Researcher: The target is an M15 family metallopeptidase from Niabella: MTDNEVLAIYGSPGNTNNFTQILAPFPLVIAWDKNVLVQKLTCHKKIAQPLLNVLKDLLSTYGKKRLRELHIDYYGGLYNLRKMRGSATRWSRHSWAIAIDLDPERNLLREDHTTARFARSEYKPMIDIFYRHGFVGYGPEQDYDWMHFEIGI

The starting binder is a nanobody: QVQLVESGGGSVQAGGSLRLSCAASGKISTMSVLGWFRQAPGKEREGVAALKRFIRKTYYADSVKGRFTVSLDNAKNTVYLQMNSLKPEDTALYYCAAAGYVLGDVLDVDKYDYWGQGTQVTVSA

Here is the predicted structure of the unmutated complex.
């Protein structure tokens, strides 16, 4: 989606009136504070059900033990009102609460498919689950920022 | 399931133009990559053009760059291939194809999961 399409569908960035909370079917580890778990996630109302469906399918596909082993349950953020890195004018898609980051430590911003963890074959089911529910990943699309998944419809 | 139906093939003299259409239906909203492929008699199927729809990036085989343009009408879920300055060497059965995503070469025939039936393009000298 273009930024204009996002504005038309999801409204203004940072407008918390458009947000809701979902209860994840498993706790996630906060990637920047690994002693903290989160299960209530704030997201745009329009992606609440698709995102919940992703999380349910991740749990049913991998199970809790395997999610932890693969670090898929490492939460890197969802809502964050900010500009895109390197831009004074473009809002990050996190500003609409329509994007989720997973496992940033093993999927650094500039890593490509040769080093990013999520590019490995054991993560193909996870990527397929996101795409099945209308999300896209920056990794598969652009081969950088493999942590990032956002609504693509 | 995704269904792809090509149209717009036919016969044209060298130097002419044709526009192929590919109507997509089913669960196409999750398909990140849409591509055009062709197979000439006695040759293997080869990539012609592709589009990554979510980032709106286009890719072309060297043999068609500057002559062919791939585009998408999101409202109609229709992919077009505008073919200009056609040559007899462009004679082939043209296929539309779709994939959820493609890592690496987007013109690689083995990367695509869904295919149309093909439409014939014949370019006479």
């Amino acid at each position: 989606m273009t930024d204009n399409e996002v504005l038309a569908i999801y409204g203004s960035p940072g407008n918390t009136n458009n947000f809701t909370q979902i209860l994840a079917p498993f706790p996630l580890v906060i990637a920047w504070d690994k002693n903290v778990l989160v299960q209530k996630l704030t997201c745009h109302k329009k992606i609440a059900q698709p995102l919940l469906n992703v999380l349910k399918d991740l749990l049913s596909t991998y199970g809790k033990k395997r999610l932890r082993e693969l670090h898929i349950d490492y939460y890197g953020g969802l809502y964050n009102l900010r500009k895109m890195r390197g831009s004074a004018t473009r809002w990050s898609r996190h500003s609409w609460a329509i994007a989720i980051d997973l496992d940033p430590e093993r999927n650094l911003l500039r890593e490509d498919h040769t080093t990013a963890r999520f590019a490995r074959s054991e993560y193909k089911p996870m990527i397929d689950i996101f795409y099945r529910h209308g999300f896209v990943g920056y990794g598969p699309e652009q081969d950088y920022d493999w942590m990032h998944f956002e609504i693509g419809i | 399931q995704v269904q792809l139906v090509e149209s717009g093939g036919g016969s044209v003299q060298a130097g002419g133009s044709l526009r192929l259409s590919c109507a997509a239906s089913g669960k196409i909203s999750t398909m990140s990559v849409l591509g055009w492929f062709r197979q000439a008699p006695g040759k293997e199927r080869e990539g012609v053009a592709a589009l990554k729809r979510f980032i709106r990036k286009t890719y072309y085989a060297d043999s068609v760059k500057g002559r062919f343009t791939v585009s998408l009408d999101n409202a109609k879920n229709t992919v077009y291939l505008q073919m200009n300055s056609l040559k007899p060497e462009d004679t082939a059965l043209y296929y539309c194809a779709a994939a959820g995503y493609v890592l690496g070469d987007v013109l690689d025939v083995d990367k695509y999961d869904y295919w149309g039936q093909g439409t014939q393009v014949t370019v006479s000298a």

Where does it sit?

Modeller: Its CDR1 lies against target Tyr131, Arg132 and Glu141. CDR2 reaches target Met1, Glu5, Val136, Glu141 and Gln142, while CDR3 covers a largely hydrophobic patch of Ile127, Tyr131, Pro140 and Trp146. Numbering is sequential along each chain and follows no antibody scheme. All structures and outcomes here are computed, and none is confirmed by experiment. Each variant is compared with the reference, the best design so far.

Researcher: What does Phe54Tyr in CDR2 do?

Modeller: It gives a predicted gain and becomes the reference. Phe54 rests on target Val136 and makes a backbone hydrogen bond to Met1. Tyr54 loses that bond but extends its packing to target Glu141, Glu150 and Gly152, and hydrogen-bonds to Arg93 and Glu150. The added hydroxyl probably suits these charged neighbours.

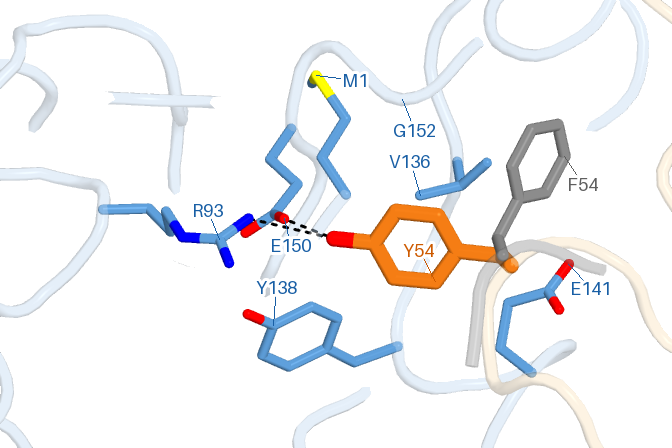
Phe54Tyr, with the old side chain gray, the new one orange, and target residues including Arg93, Val136 and Glu150 blue. Throughout, dashed lines are the polar contacts of just the one model drawn; the text goes by what most predictions agree on, which may be fewer bonds.

Researcher: And Arg56Ile + Gly100Tyr + Tyr101His?

Modeller: That variant is far inferior by the score. In CDR2, Ile56 gives up the salt bridge to target Glu5. In CDR3, Tyr100 gains packing on target Asp128, Tyr131 and Arg132, while His101 keeps the hydrogen bond to Asp128 but packs less widely. Binder Lys52 and Tyr54 also lose hydrogen bonds. The losses apparently outweigh the gains, including a salt bridge from binder Asp113 to target Lys124, but no single swap can be blamed.

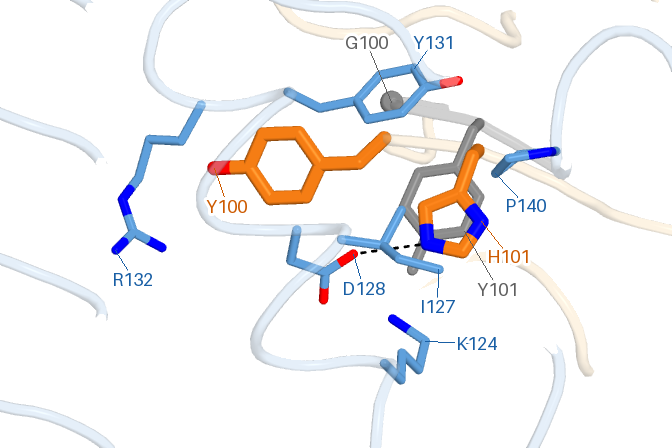
Tyr101His and Gly100Tyr beside target Asp128, Tyr131 and Arg132.

Researcher: What about Tyr54Thr?

Modeller: It brings a large predicted loss. The nanobody can no longer be placed reliably, so there are no new contacts to interpret. Threonine keeps a hydroxyl, but is presumably too short to cover target Val136 and its neighbours as tyrosine does.

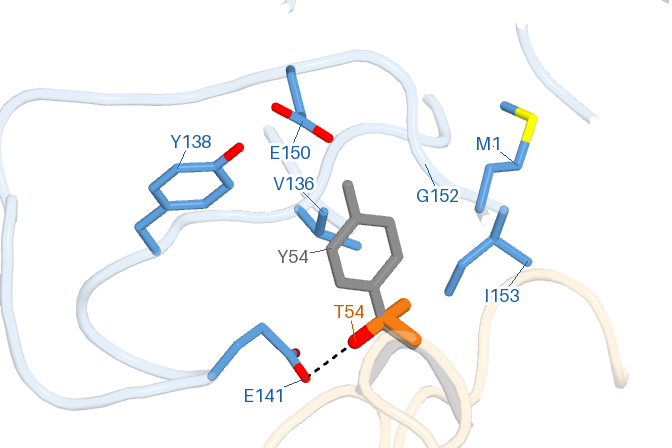
Tyr54Thr near target Val136, Glu141 and Glu150.

Researcher: How does Leu103Ile in CDR3 fare?

Modeller: It comes out ahead in the prediction and joins Tyr54 in the reference. Like leucine, Ile103 lies against target Pro140 and Trp146, and it also reaches His113. The two side chains match in size, so branching nearer the backbone may simply fit this surface better.

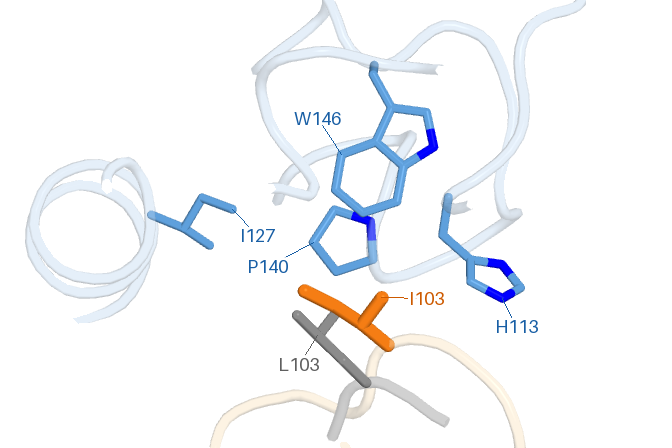
Leu103Ile with target His113, Pro140 and Trp146.

Researcher: What happens with Tyr59Arg + Tyr101Lys?

Modeller: The pair falls far behind in the prediction, with no dependable placement. In the reference, Tyr59 of CDR2 only grazes target Glu141, whereas Tyr101 nestles against Ile127, Tyr131 and Pro140 and hydrogen-bonds to Asp128. Losing that second ring is the likelier cause, though the swaps are not separated.

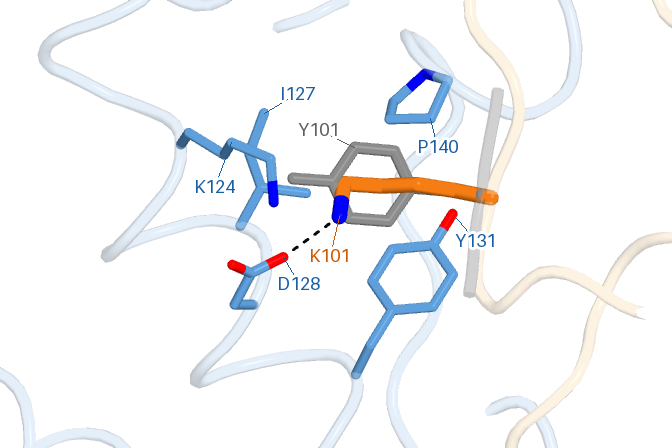
Tyr101Lys among target Ile127, Asp128, Tyr131 and Pro140.

Researcher: And Tyr101Glu + Ile103Phe?

Modeller: This is another large predicted loss, and the binding arrangement is uncertain. Glutamate would bring a negative charge near target Asp128 while removing the ring, and phenylalanine might crowd target Pro140 and Trp146. Either or both could be responsible.

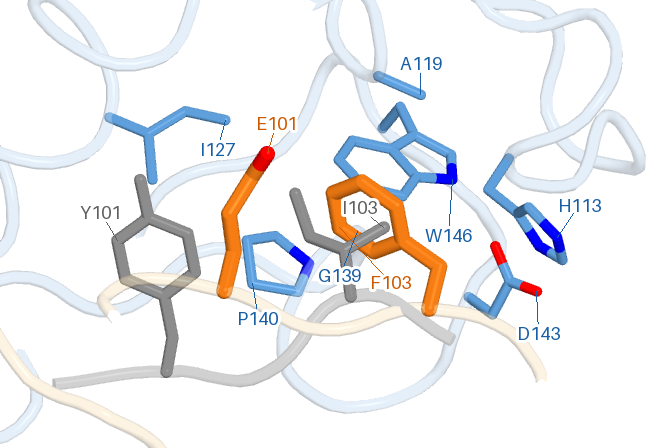
Tyr101Glu and Ile103Phe near target His113, Ile127, Pro140 and Trp146.

Researcher: What about Ser32Gly + Tyr54Arg + Val102Leu?

Modeller: It is about level by the score, so the reference stands. Gly32 in CDR1 loses serine's contacts with target Tyr131 and Glu141. Arg54 gives up tyrosine's hydrogen bonds but still covers target Val136 and forms a salt bridge to Glu141, which may compensate. Binder position 102 only brushes target Pro140 either way. Elsewhere, binder Arg56 loses target Glu5, and binder Ile103 loses target His113.

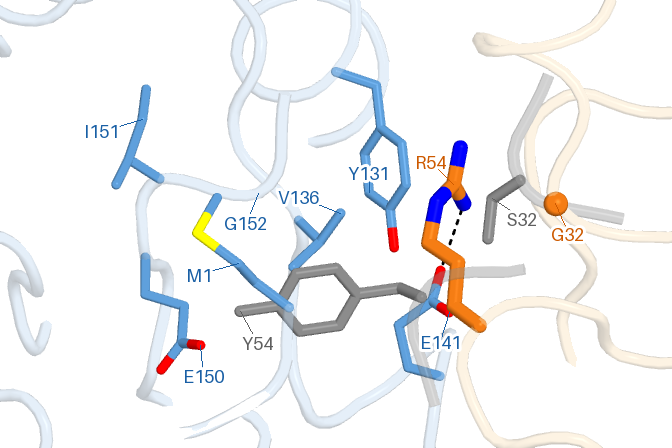
Tyr54Arg and Ser32Gly beside target Tyr131, Val136 and Glu141.

Researcher: What does Thr30Ile in CDR1 do?

Modeller: The prediction is essentially unchanged, and the swap is not kept. Neither side chain holds a lasting contact with the target here. Binder Lys27 gains a hydrogen bond to the backbone of target Arg132 while binder Ser32 loses its contacts, perhaps an even trade.

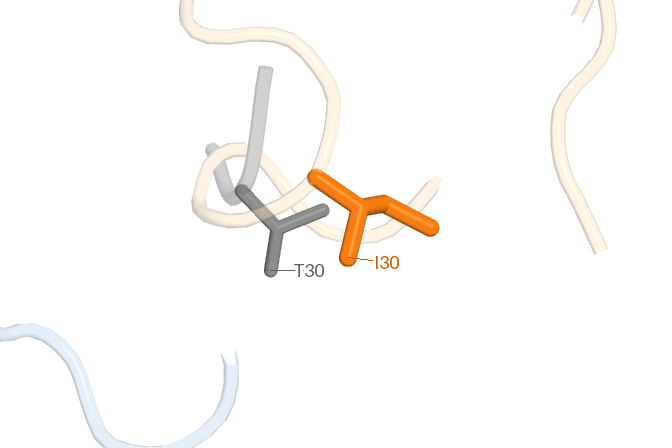
Thr30Ile, with no target residue close enough to be drawn.

Researcher: How about Tyr54Phe + Gly100Leu + Asp113Ala?

Modeller: It is superior by the score, and all three swaps enter the reference. Phe54 gives up the hydroxyl's hydrogen bonds and sits on target Val136 and Ile153. Where glycine hardly meets target Tyr131, Leu100 lies against Asp128, Tyr131 and Arg132. Binder position 113, in CDR3, has no stable contact before or after. Filling the space at 100 is a plausible source of the gain, but it is not isolated.

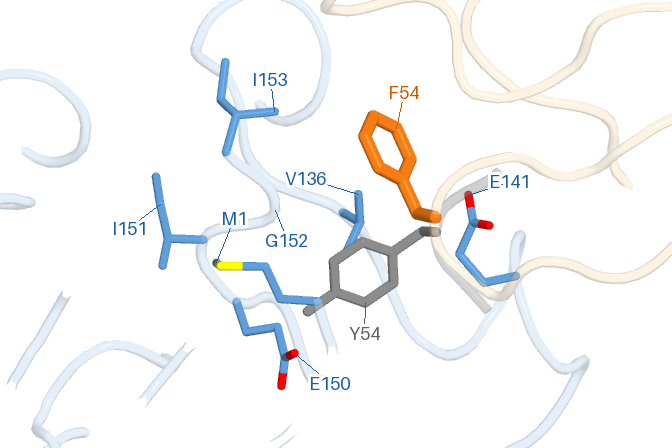
Tyr54Phe with target Val136, Glu150 and Ile153.

Researcher: And Phe54Leu + Tyr101Lys + Ile103Val?

Modeller: That comes out far behind in the prediction, without a trustworthy arrangement on the target. It removes the rings facing target Val136 and Tyr131 and shortens the side chain facing Trp146. Lost hydrophobic packing is a reasonable guess, with each swap's share unknown.

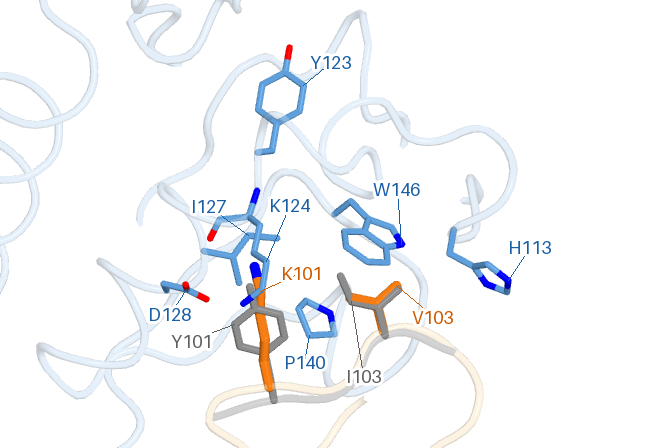
Tyr101Lys and Ile103Val, laid onto the earlier design's pose, near target Ile127, Asp128, Pro140 and Trp146.

Researcher: What does Tyr101His do alone?

Modeller: It is inferior by the score. His101 still meets target Ile127, Tyr131 and Pro140 and hydrogen-bonds to Asp128. However, it loses tyrosine's packing against Asp128 and its hydrogen bond to the backbone of target Lys124. The smaller, more polar ring seems to do only part of the job, so Tyr101 stays.

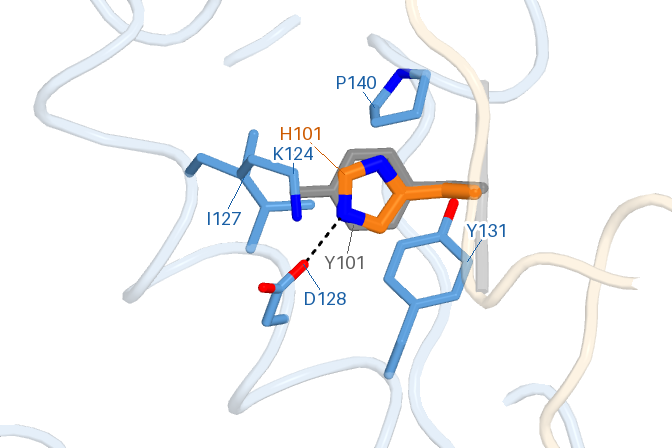
Tyr101His beside target Lys124, Ile127, Asp128 and Tyr131.

Researcher: What about Thr30Tyr + Ser32Tyr + Phe54His?

Modeller: The predicted loss is large. Tyr30, like threonine, only skims the target. Tyr32 rests on target Tyr131 and Ile153 but lacks serine's hydrogen bond to Glu141, and His54 leaves Val136 and Ile153 to bond with Glu141. Binder Lys52 trades its hydrogen bonds to the backbone of target Pro140 and Glu141 for a salt bridge to Glu141. This rearrangement may be the cost, though it cannot be pinned on one swap.

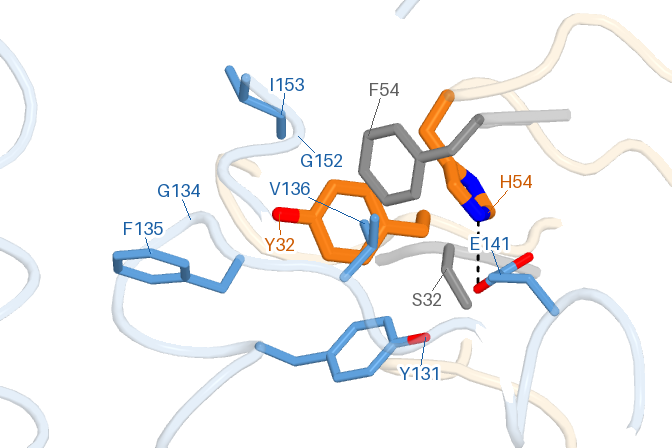
Phe54His and Ser32Tyr near target Tyr131, Val136, Glu141 and Ile153.

Researcher: And Ser29Asn + Thr30Tyr?

Modeller: This pair comes out ahead in the prediction and becomes the reference. Tyr30 now settles against target Arg132, His133, Gly134 and Ile153, and binder Phe54 adds contact with target Glu141. Binder position 29 merely grazes Ile153 before and after. The contacts point to the broad ring at 30, whose fit may depend on its neighbours, since it finds no such seat alongside binder Tyr32 and His54. A contribution from Asn29 remains possible.

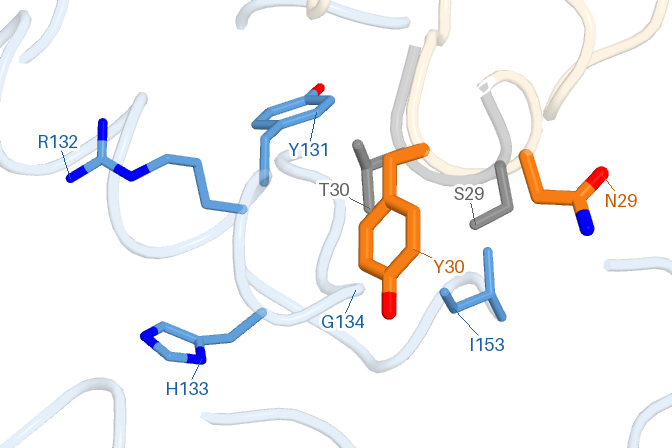
Thr30Tyr and Ser29Asn with target Arg132, His133, Gly134 and Ile153.

Researcher: How does Ile55Val in CDR2 fare?

Modeller: It roughly ties by the score, and Ile55 stays. The shorter valine keeps target Gln142 but loses Glu141, and binder Ile103 slips off target His113. Neither contact appears essential here.

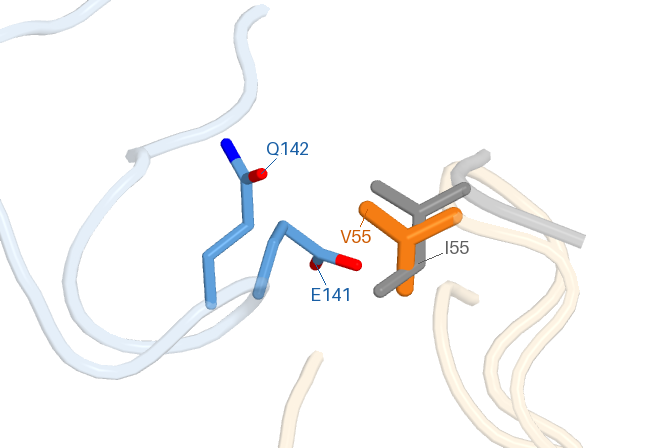
Ile55Val beside target Glu141 and Gln142.

Researcher: What happens with Tyr30Asp?

Modeller: It gives a predicted loss. Of the ring's partners, Asp30 retains only target Arg132, and it forms no salt bridge there. Binder Phe54 also loses target Ile153, although binder Leu100 regains target Asp128. This suggests that covering the surface matters more at 30 than offering an opposite charge.

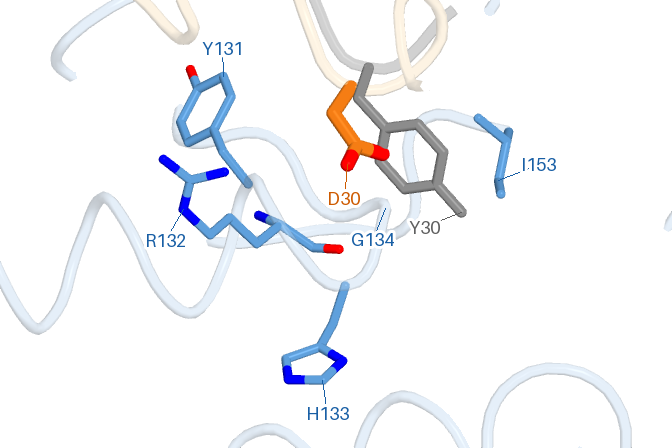
Tyr30Asp near target Arg132, His133, Gly134 and Ile153.

Researcher: Which design is best overall?

Modeller: The one carrying Ser29Asn + Thr30Tyr + Gly100Leu + Leu103Ile + Asp113Ala, with position 54 back at phenylalanine. It is far superior to the start by the score, and its interface is predicted with confidence.

Its sequence is: QVQLVESGGGSVQAGGSLRLSCAASGKINYMSVLGWFRQAPGKEREGVAALKRFIRKTYYADSVKGRFTVSLDNAKNTVYLQMNSLKPEDTALYYCAAALYVIGDVLDVDKYAYWGQGTQVTVSA

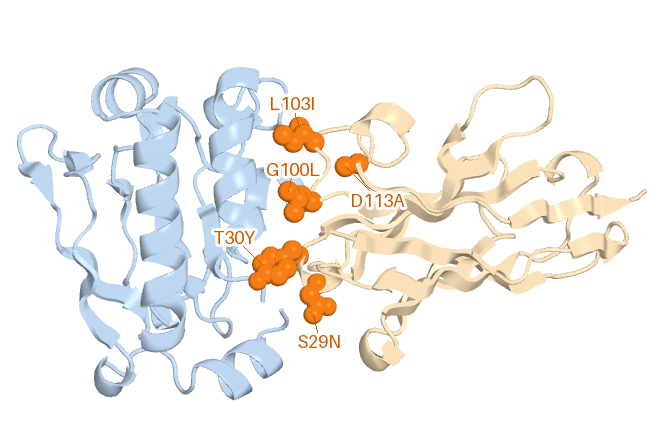
The whole final complex, with the target pale blue, the binder pale orange, and side chains that differ from the start as orange spheres.

Researcher: So what does this target want from a binder?

Modeller: The predictions favor aromatic and aliphatic packing edged with hydrogen bonds. In CDR3, that means tyrosine at 101, spanning target Ile127, Tyr131 and Pro140 while bonding to Asp128 and Lys124, and isoleucine at 103 against target Pro140 and Trp146. Leucine at 100, beside target Tyr131, is supported only in combination.

At binder position 54, they favor a large side chain over target Val136. Tyrosine beats phenylalanine in the direct comparison, phenylalanine serves in the best design, and arginine is tolerated in one combination. At 30, they favor tyrosine along target Arg132 to Gly134. The best design also keeps binder Ser32 and Lys52 bonded to target Glu141, and binder Arg56 paired with target Glu5, although the Ser32 and Arg56 contacts can lapse without a net loss.

They argue against threonine at 54, aspartate at 30 and histidine at 101. Charged residues at 101 also look risky, since every variant carrying one falls far behind, though always with other swaps present.